A tryptophan just past the end of a helix is the most distinctive residue of this site. The target is a BEN domain-containing protein from Ixodes, the tick genus, and the binder is a nanobody that starts with a proline resting against that tryptophan. The structures and the shifts in binding alike are computed, read from how a structure prediction model rates each variant's interface, and nothing has been measured.

The target: MTHLLKLPSDQRFTKDLMRCIWSIEDLQQRSVTGQASRRLAKLGAVAKQALTPRKVAAVKNALSYYIQHHPNPQAANLQEDHAVRVRQMNNIMTNFLSDLGRPARRRSAE

The starting nanobody: QVQLVESGGGLVQAGGSLRLSCAASERISIPFNMGWFRQAPGKEREFVAAILVFVGLTDYADSVKGRFTISRDNNKNTISLQMNSLKPEDTAVYYCAAKEFKGGPLRLENADHWGQGTQVTVSS

Computed backbone of the complex, before any changes:
Amino acid sequence: MTHLLKLPSDQRFTKDLMRCIWSIEDLQQRSVTGQASRRLAKLGAVAKQALTPRKVAAVKNALSYYIQHHPNPQAANLQEDHAVRVRQMNNIMTNFLSDLGRPARRRSAE
Amino acid sequence: QVQLVESGGGLVQAGGSLRLSCAASERISIPFNMGWFRQAPGKEREFVAAILVFVGLTDYADSVKGRFTISRDNNKNTISLQMNSLKPEDTAVYYCAAKEFKGGPLRLENADHWGQGTQVTVSS
Repeated sequence: MTHLLKLPSDQRFTKDLMRCIWSIEDLQQRSVTGQASRRLAKLGAVAKQALTPRKVAAVKNALSYYIQHHPNPQAANLQEDHAVRVRQMNNIMTNFLSDLGRPARRRSAE
Repeated sequence: QVQLVESGGGLVQAGGSLRLSCAASERISIPFNMGWFRQAPGKEREFVAAILVFVGLTDYADSVKGRFTISRDNNKNTISLQMNSLKPEDTAVYYCAAKEFKGGPLRLENADHWGQGTQVTVSS
């Protein structure tokens, strides 16, 4: 089994896979959908280029496979749990890209 | 230590086909981004094709799209490059390369492992 399938969470798996598929430079210049929020647009932010759809689909398929190998033993319905977890992919990716765009001083060191 | 061994090079007429193979010396427990570069005499080594083995994502140089296909052999620690519709400008030494660590797609400057190269010669 690959190292990625041994990772401890959906979030860690998704983030580590993204670092294999895109360079850090690309990830810092991109957003998941390419849409700027209304709040950010009012502040003068320019929409970033979307991540390549073919590569995003590959992350989704890989995450689905990872989830099948890590079922939640507390879930009453594994099929529903799987679907809920796959739907969180965009949030995981969006949060990761947002964290990469923050200045290092604000993110951890103060 | 990962060692990469290429095979399948040779002489072929324009319009012909060749299939290159690259075998890694160890089972890979970490996702590899593997691929092919090539170098013609007097030119810089250039990217040809790559595959991220875990997910099967492929990428190609524009000059080879539609003619070359990179793939992974299901039962071996091997990648292959099927080269069709070969042209004289495809003449080069072809090198297998691999990258183990996170840091994006395989590129000339970030390859961790290189093969010795195999000559491909396409005659008119």

Numbers simply count along each chain, not by an antibody scheme. The tryptophan is W22 of the target, and the proline is P105, in the binder's CDR3 loop. Nearby, K102 forms a salt bridge with target D16, while the backbones of G103 and G104 hydrogen-bond with that of R19. CDR2 covers the greasier side: L52 on C20 and I21, F54 on T2, L4, L5 and F13, V55 on L17, and L57 on I21, K55 and A58. The backbone of T58 also hydrogen-bonds to R54. From CDR1, P31 touches T2 and L4.

Each step below tries replacements on the best design so far, the baseline.

## Step 1: P31M, F54L, G103S

It is P31M, F54L and G103S that are being evaluated, and the resulting binder is predicted to be a much looser binder of the target than the baseline. The model cannot place it with confidence, so its new contacts are unknown. In the baseline, P31 and F54 share T2 and L4, and G103 pairs with R19 through its backbone. Leucine lacks the broad aromatic ring of F54, which may be part of the loss. The baseline stays.

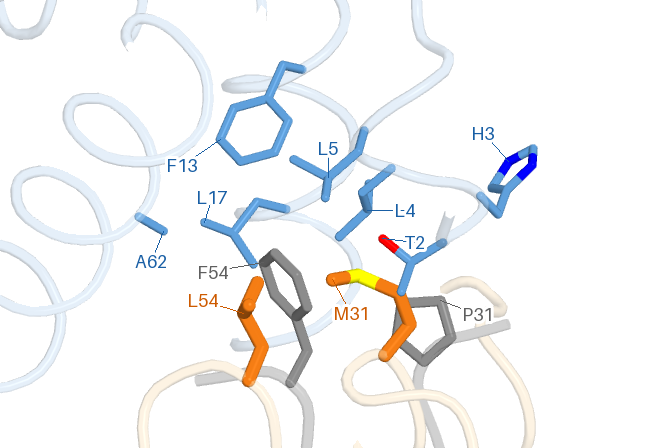
P31M and F54L near target residues T2, L4, L5 and F13, with the old side chains in gray, the new ones in orange and the target in blue. These views use one predicted model apiece and draw its polar contacts as dashes; the text goes by what most predictions agree on, which may be fewer bonds.

## Step 2: F54M, L57F, G104A

Engagement of the target by the F54M, L57F, G104A variant is predicted to wane. Again there is no trustworthy placement to read. F54 had lain over L4, L5 and F13, L57 over I21, K55 and A58, and G104 had held R19 by its backbone. Methionine is greasy but not aromatic, so position 54 may again miss its ring, though the three changes cannot be separated. The baseline is unchanged.

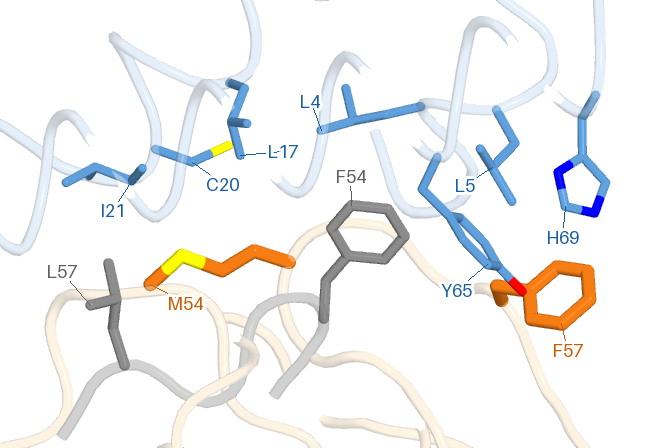
F54M and L57F beside target residues L4, L5, L17 and I21.

## Step 3: V55Y, L57Y, T58D

Change: V55Y, L57Y and T58D, all in CDR2. Predicted effect on the binder's hold on the target: much looser. V55 had packed on L17, and L57 on I21, K55 and A58. Two tyrosines bring far more bulk to these spots, which is a plausible source of trouble, but the variant's pose is too uncertain to confirm it. Nor can we tell whether D58 keeps the backbone bond to R54. The baseline holds.

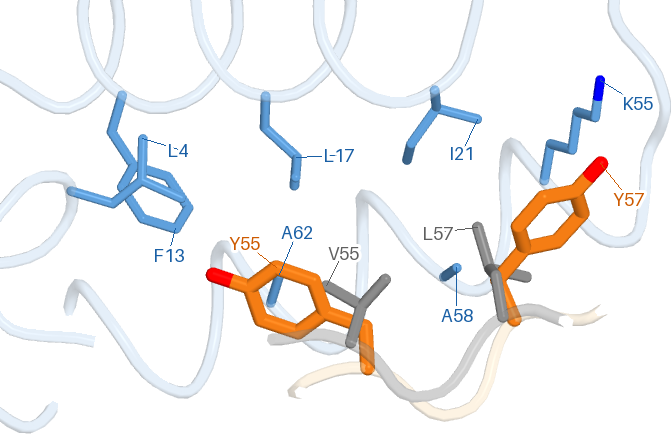
V55Y and L57Y near target residues L17, I21, K55 and A58.

## Step 4: P31L, K102S, P105Q

Once P31L, K102S and P105Q are introduced, the interaction between this binder and the target is predicted to weaken greatly. K102 had been the positive partner of D16, despite sitting close to the like-charged R19, and P105 had covered W22 and S23. Serine carries no charge, so it cannot replace the salt bridge, a likely contributor. The model offers no dependable pose for the rest. The baseline remains.

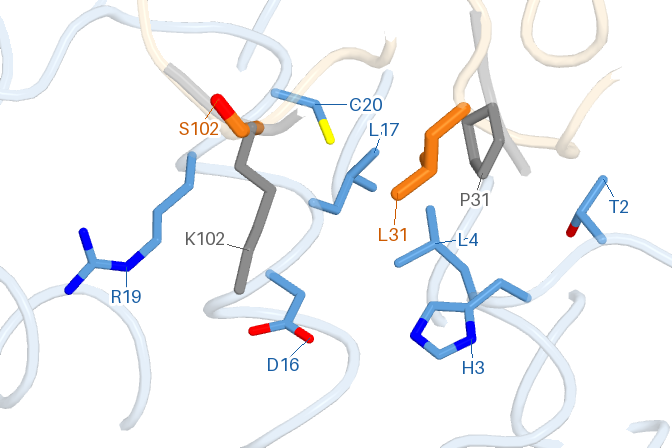
P31L and K102S, laid onto the earlier design's pose, near target residues L4, D16 and R19.

## Step 5: F54I, K102P, P105Q

It is F54I, K102P and P105Q that are being evaluated, and the resulting binder is predicted to be looser on the target than the baseline. This time the contacts are visible. I54 only grazes F13, and P102 still lies against D16 but without a salt bridge. Q105 leaves W22 and S23 for C20 and hydrogen-bonds to the backbone of I21. The backbone bonds from T58 to R54 and from G103 to R19 disappear too. The new bond probably doesn't repay the lost ring and charge. The baseline stays.

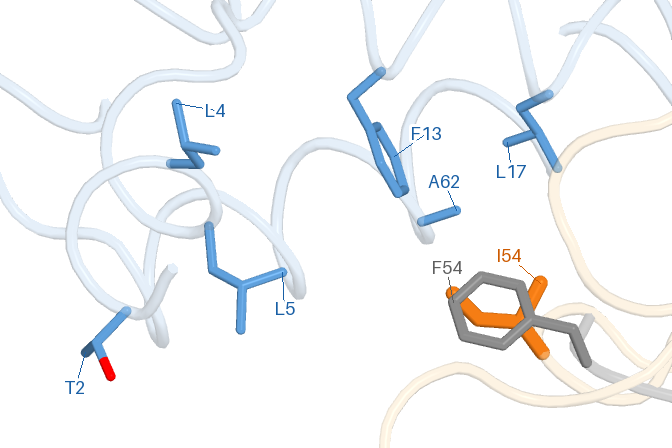
F54I near target residues L4, L5 and F13.

## Step 6: L57S, G103T, P105I

Engagement of the target by the L57S, G103T, P105I variant is predicted to wane sharply. L57 had filled the space by I21, K55 and A58, and serine is small and polar, a poor stand-in for a greasy side chain. That is an inference, since the pose is unreliable and G103 and P105 changed as well. The baseline is kept.

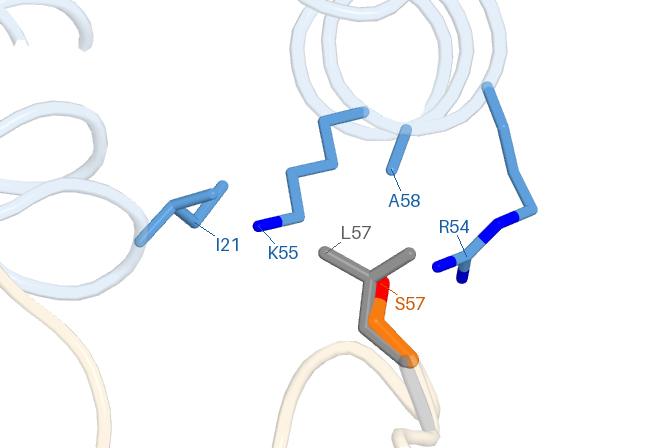
L57S, laid onto the earlier design's pose, near target residues I21, K55 and A58.

## Step 7: F101Y, K102R, G103Y

Change: F101Y, K102R and G103Y, three neighbors in CDR3. Predicted effect on the binder's hold on the target: tighter. F101 had no steady contact, and Y101 merely brushes R19. R102 keeps the salt bridge with D16 and adds a hydrogen bond to H3, also packing on H3 and C20. Y103 trades the glycine's backbone bond for a side chain that hydrogen-bonds to D16 and packs on D16, R19 and C20. Elsewhere, D59 gains salt bridges with R54 and K55, while L52 loses I21. Tyrosine, both aromatic and polar, seems to suit this mixed patch, though the gain belongs to the trio. All three replacements carry forward into the new baseline.

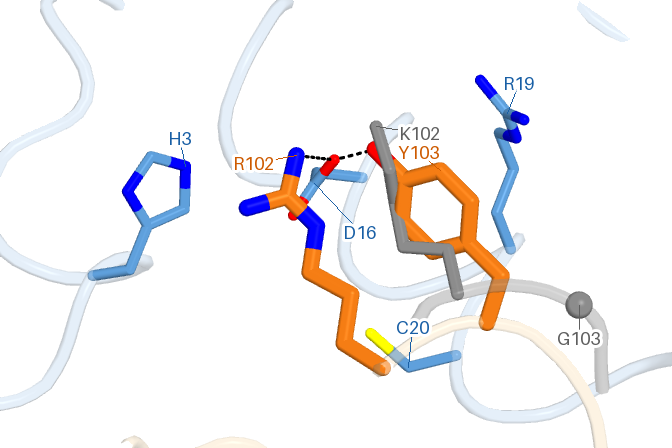
K102R and G103Y near target residues H3, D16, R19 and C20.

## Step 8: I30S, F32S, V53L

Once I30S, F32S and V53L are introduced, the interaction between this binder and the target is predicted to strengthen. None of these positions, in CDR1 and CDR2, steadily touches the target before or after. L52 regains I21, but R102 gives up its salt bridge with D16, so the contacts don't really explain the gain. All three replacements join the baseline, where R102 still holds H3.

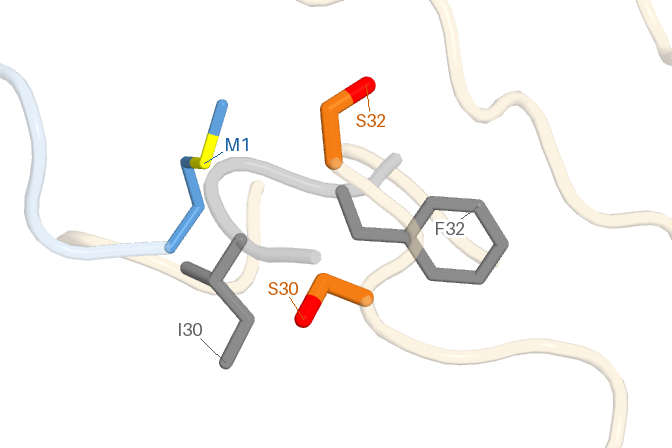
I30S and F32S near target residue M1, with the old binder laid onto the new pose.

## Step 9: D59E, R102L, P105G

It is D59E, R102L and P105G that are being evaluated, and the resulting binder is predicted to be far looser on the target than the baseline. E59 keeps both salt bridges, with R54 and K55. L102 drops H3 for L4 and C20, with a backbone bond to C20, and G105 exchanges W22 and S23 for a backbone bond with R19. Leucine cannot replace arginine's polar contact with H3, which may outweigh these gains. The baseline stands.

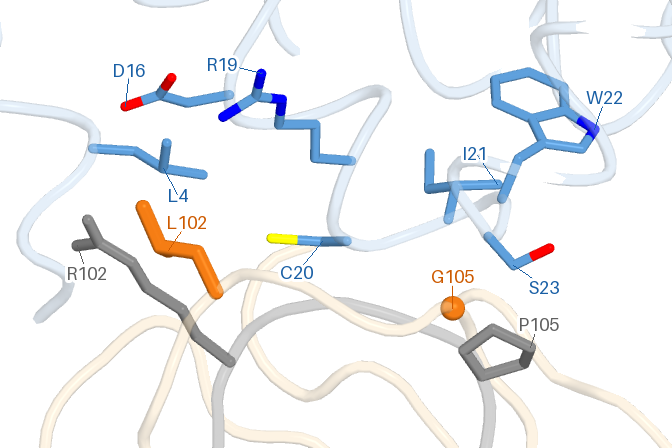
R102L and P105G near target residues L4, R19, C20, W22 and S23.

## Step 10: L52D, T58Q, Y103H

Engagement of the target by the L52D, T58Q, Y103H variant is predicted to wane severely. D52 loses C20 and I21 altogether, as might be expected of a charged side chain on a greasy patch. H103 only skims R19, where Y103 had also held D16 and C20. Q58 keeps its backbone bond to R54, but R102 lets go of H3. The baseline is unchanged.

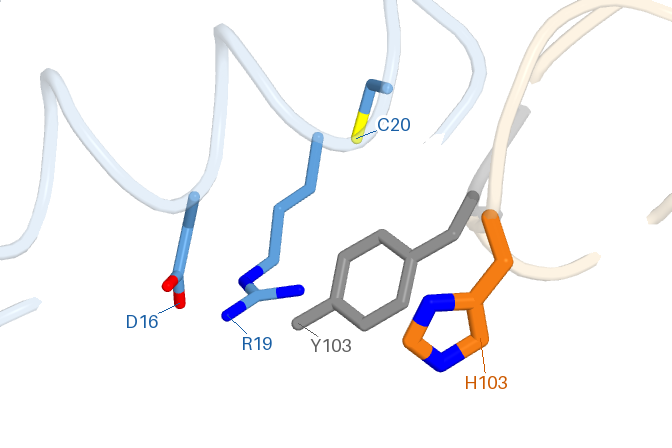
Y103H near target residues D16, R19 and C20.

## Step 11: L57I, Y103I, P105E

Change: L57I, Y103I and P105E. Predicted effect on the binder's hold on the target: much looser. No pose is firm enough to interpret. The baseline had L57 on I21 and K55, Y103 on D16, R19 and C20, and P105 on W22 and S23. Isoleucine cannot make the side-chain hydrogen bond that Y103 makes to D16, one likely cost among three changes. The baseline remains.

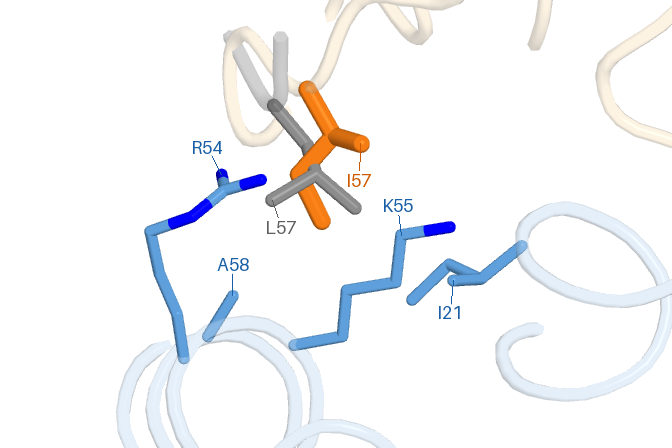
L57I near target residues I21, R54, K55 and A58.

## Step 12: L52T, L57I, D59Y

Once L52T, L57I and D59Y are introduced, the interaction between this binder and the target is predicted to weaken. I57 keeps I21 and K55 and adds A58, while T52 keeps only I21. Y59 hydrogen-bonds to the backbone of I21 but loses both salt bridges, and an uncharged tyrosine cannot restore them, a probable cost. The whole pose also shifts, and R102 leaves H3. The baseline stays.

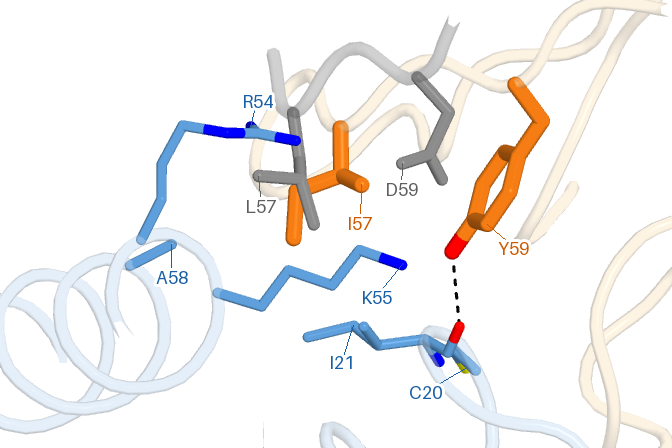
L57I and D59Y near target residues I21, R54, K55 and A58.

## Step 13: D59E, Y103T, R107K

It is D59E, Y103T and R107K that are being evaluated, and the resulting binder is predicted to be looser on the target than the baseline. E59 pairs only with K55 here. T103 grazes R19 and loses D16 and C20, and K107 barely meets S23, to which R107 hydrogen-bonds. R102 loses H3 again. Threonine is small and has no ring, which probably matters at 103. The baseline holds.

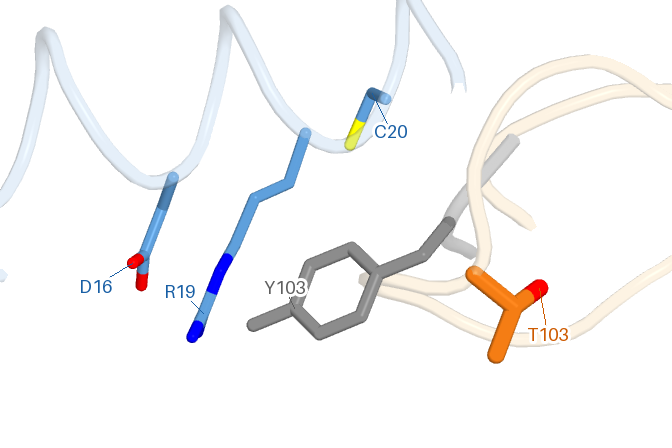
Y103T near target residues D16, R19 and C20.

## Step 14: S30V, L52M, G104E

Engagement of the target by the S30V, L52M, G104E variant is predicted to wane. E104 keeps the backbone bond with R19, packs on S23 and hydrogen-bonds to the backbone of I24. M52 swaps I21 for L17 while keeping C20, and V30 touches nothing. R102 loses H3 and Y103 loses C20, which may offset the additions, but the contacts leave the result only partly explained. The baseline is kept.

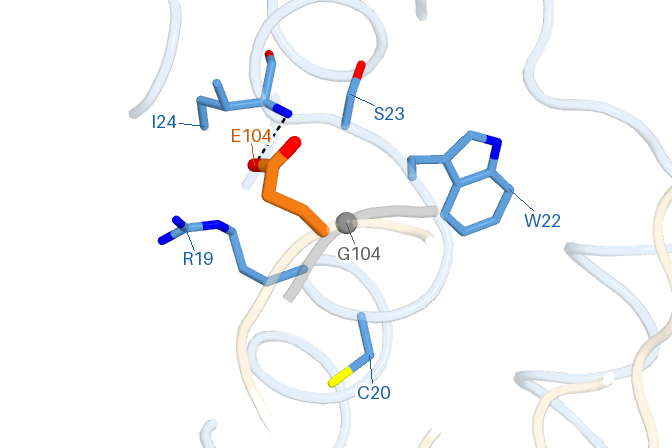
G104E near target residues R19, S23 and I24.

## Step 15: R102Q, G104Q, R107S

Change: R102Q, G104Q and R107S. Predicted effect on the binder's hold on the target: much looser. Q102 has no steady contact, so H3 is abandoned, and S107 no longer reaches S23. Q104 does keep its backbone bond with R19. Two long, positively charged side chains give way to shorter neutral ones, a likely reason for the loss. The baseline remains.

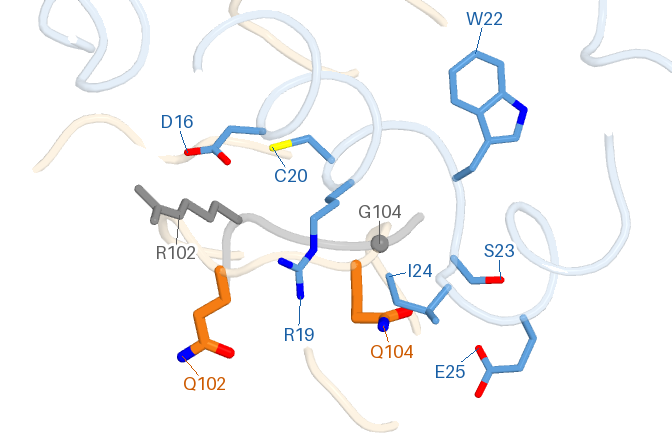
R102Q and G104Q near target residues D16, R19, C20 and S23.

## Step 16: L52G, V55L, R102Q

Once L52G, V55L and R102Q are introduced, the interaction between this binder and the target is predicted to weaken greatly. L55 packs on L17, I21 and A58, where V55 had only brushed L17 and A62. But G52, with no side chain to offer, leaves C20 and I21, and Q102 again misses H3. The extra grease at 55 apparently doesn't compensate. The baseline stays as it was.

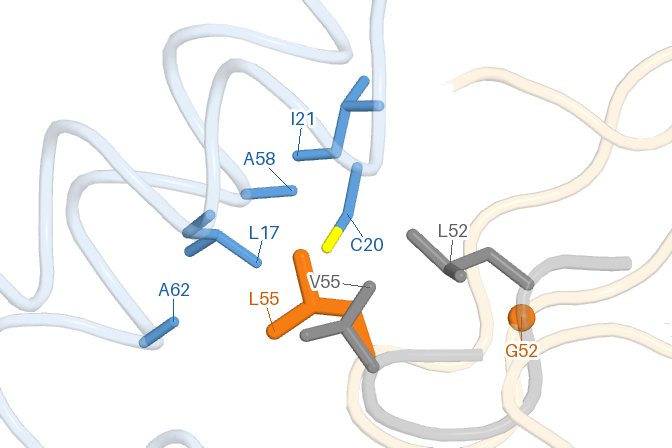
L52G and V55L near target residues L17, C20, I21, A58 and A62.

## The final design

The best design overall is the baseline set in step 8, carrying I30S, F32S, V53L, F101Y, K102R and G103Y. It is predicted to bind far more tightly than the starting nanobody, through an interface modelled with moderate confidence.

The final nanobody: QVQLVESGGGLVQAGGSLRLSCAASERISSPSNMGWFRQAPGKEREFVAAILLFVGLTDYADSVKGRFTISRDNNKNTISLQMNSLKPEDTAVYYCAAKEYRYGPLRLENADHWGQGTQVTVSS

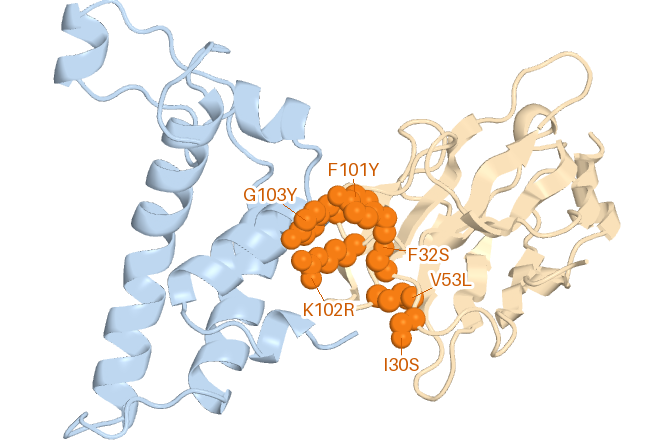
The whole final complex, with the target in pale blue, the binder in pale orange and the side chains that differ from the start as orange spheres.

## What this target wants from a binder

The predictions favor a greasy CDR2 beside a polar, aromatic CDR3. Leucine at 52 suits C20 and I21, and aspartate, threonine, methionine and glycine all appear in weaker variants. Phenylalanine at 54 suits L4, L5 and F13, and no aliphatic substitute tried there holds up. Leucine is also favored at 57, although isoleucine can keep its contacts. An acid at 59 can pair with R54 and K55. Aspartate is the safer choice, since glutamate came only in weaker company.

In CDR3, arginine at 102 reaches H3, and tyrosine at 103 serves D16, R19 and C20 together. Proline at 105 covers W22 and S23, and arginine at 107 bonds to S23. Glycine at 104 is favored, but its backbone bond to R19 survives larger side chains.

What to avoid, on these predictions, is charge at 52, small or ringless side chains at 103, and the loss of arginine at 102. Replacements always came in threes, so these are leanings for each position, not isolated effects.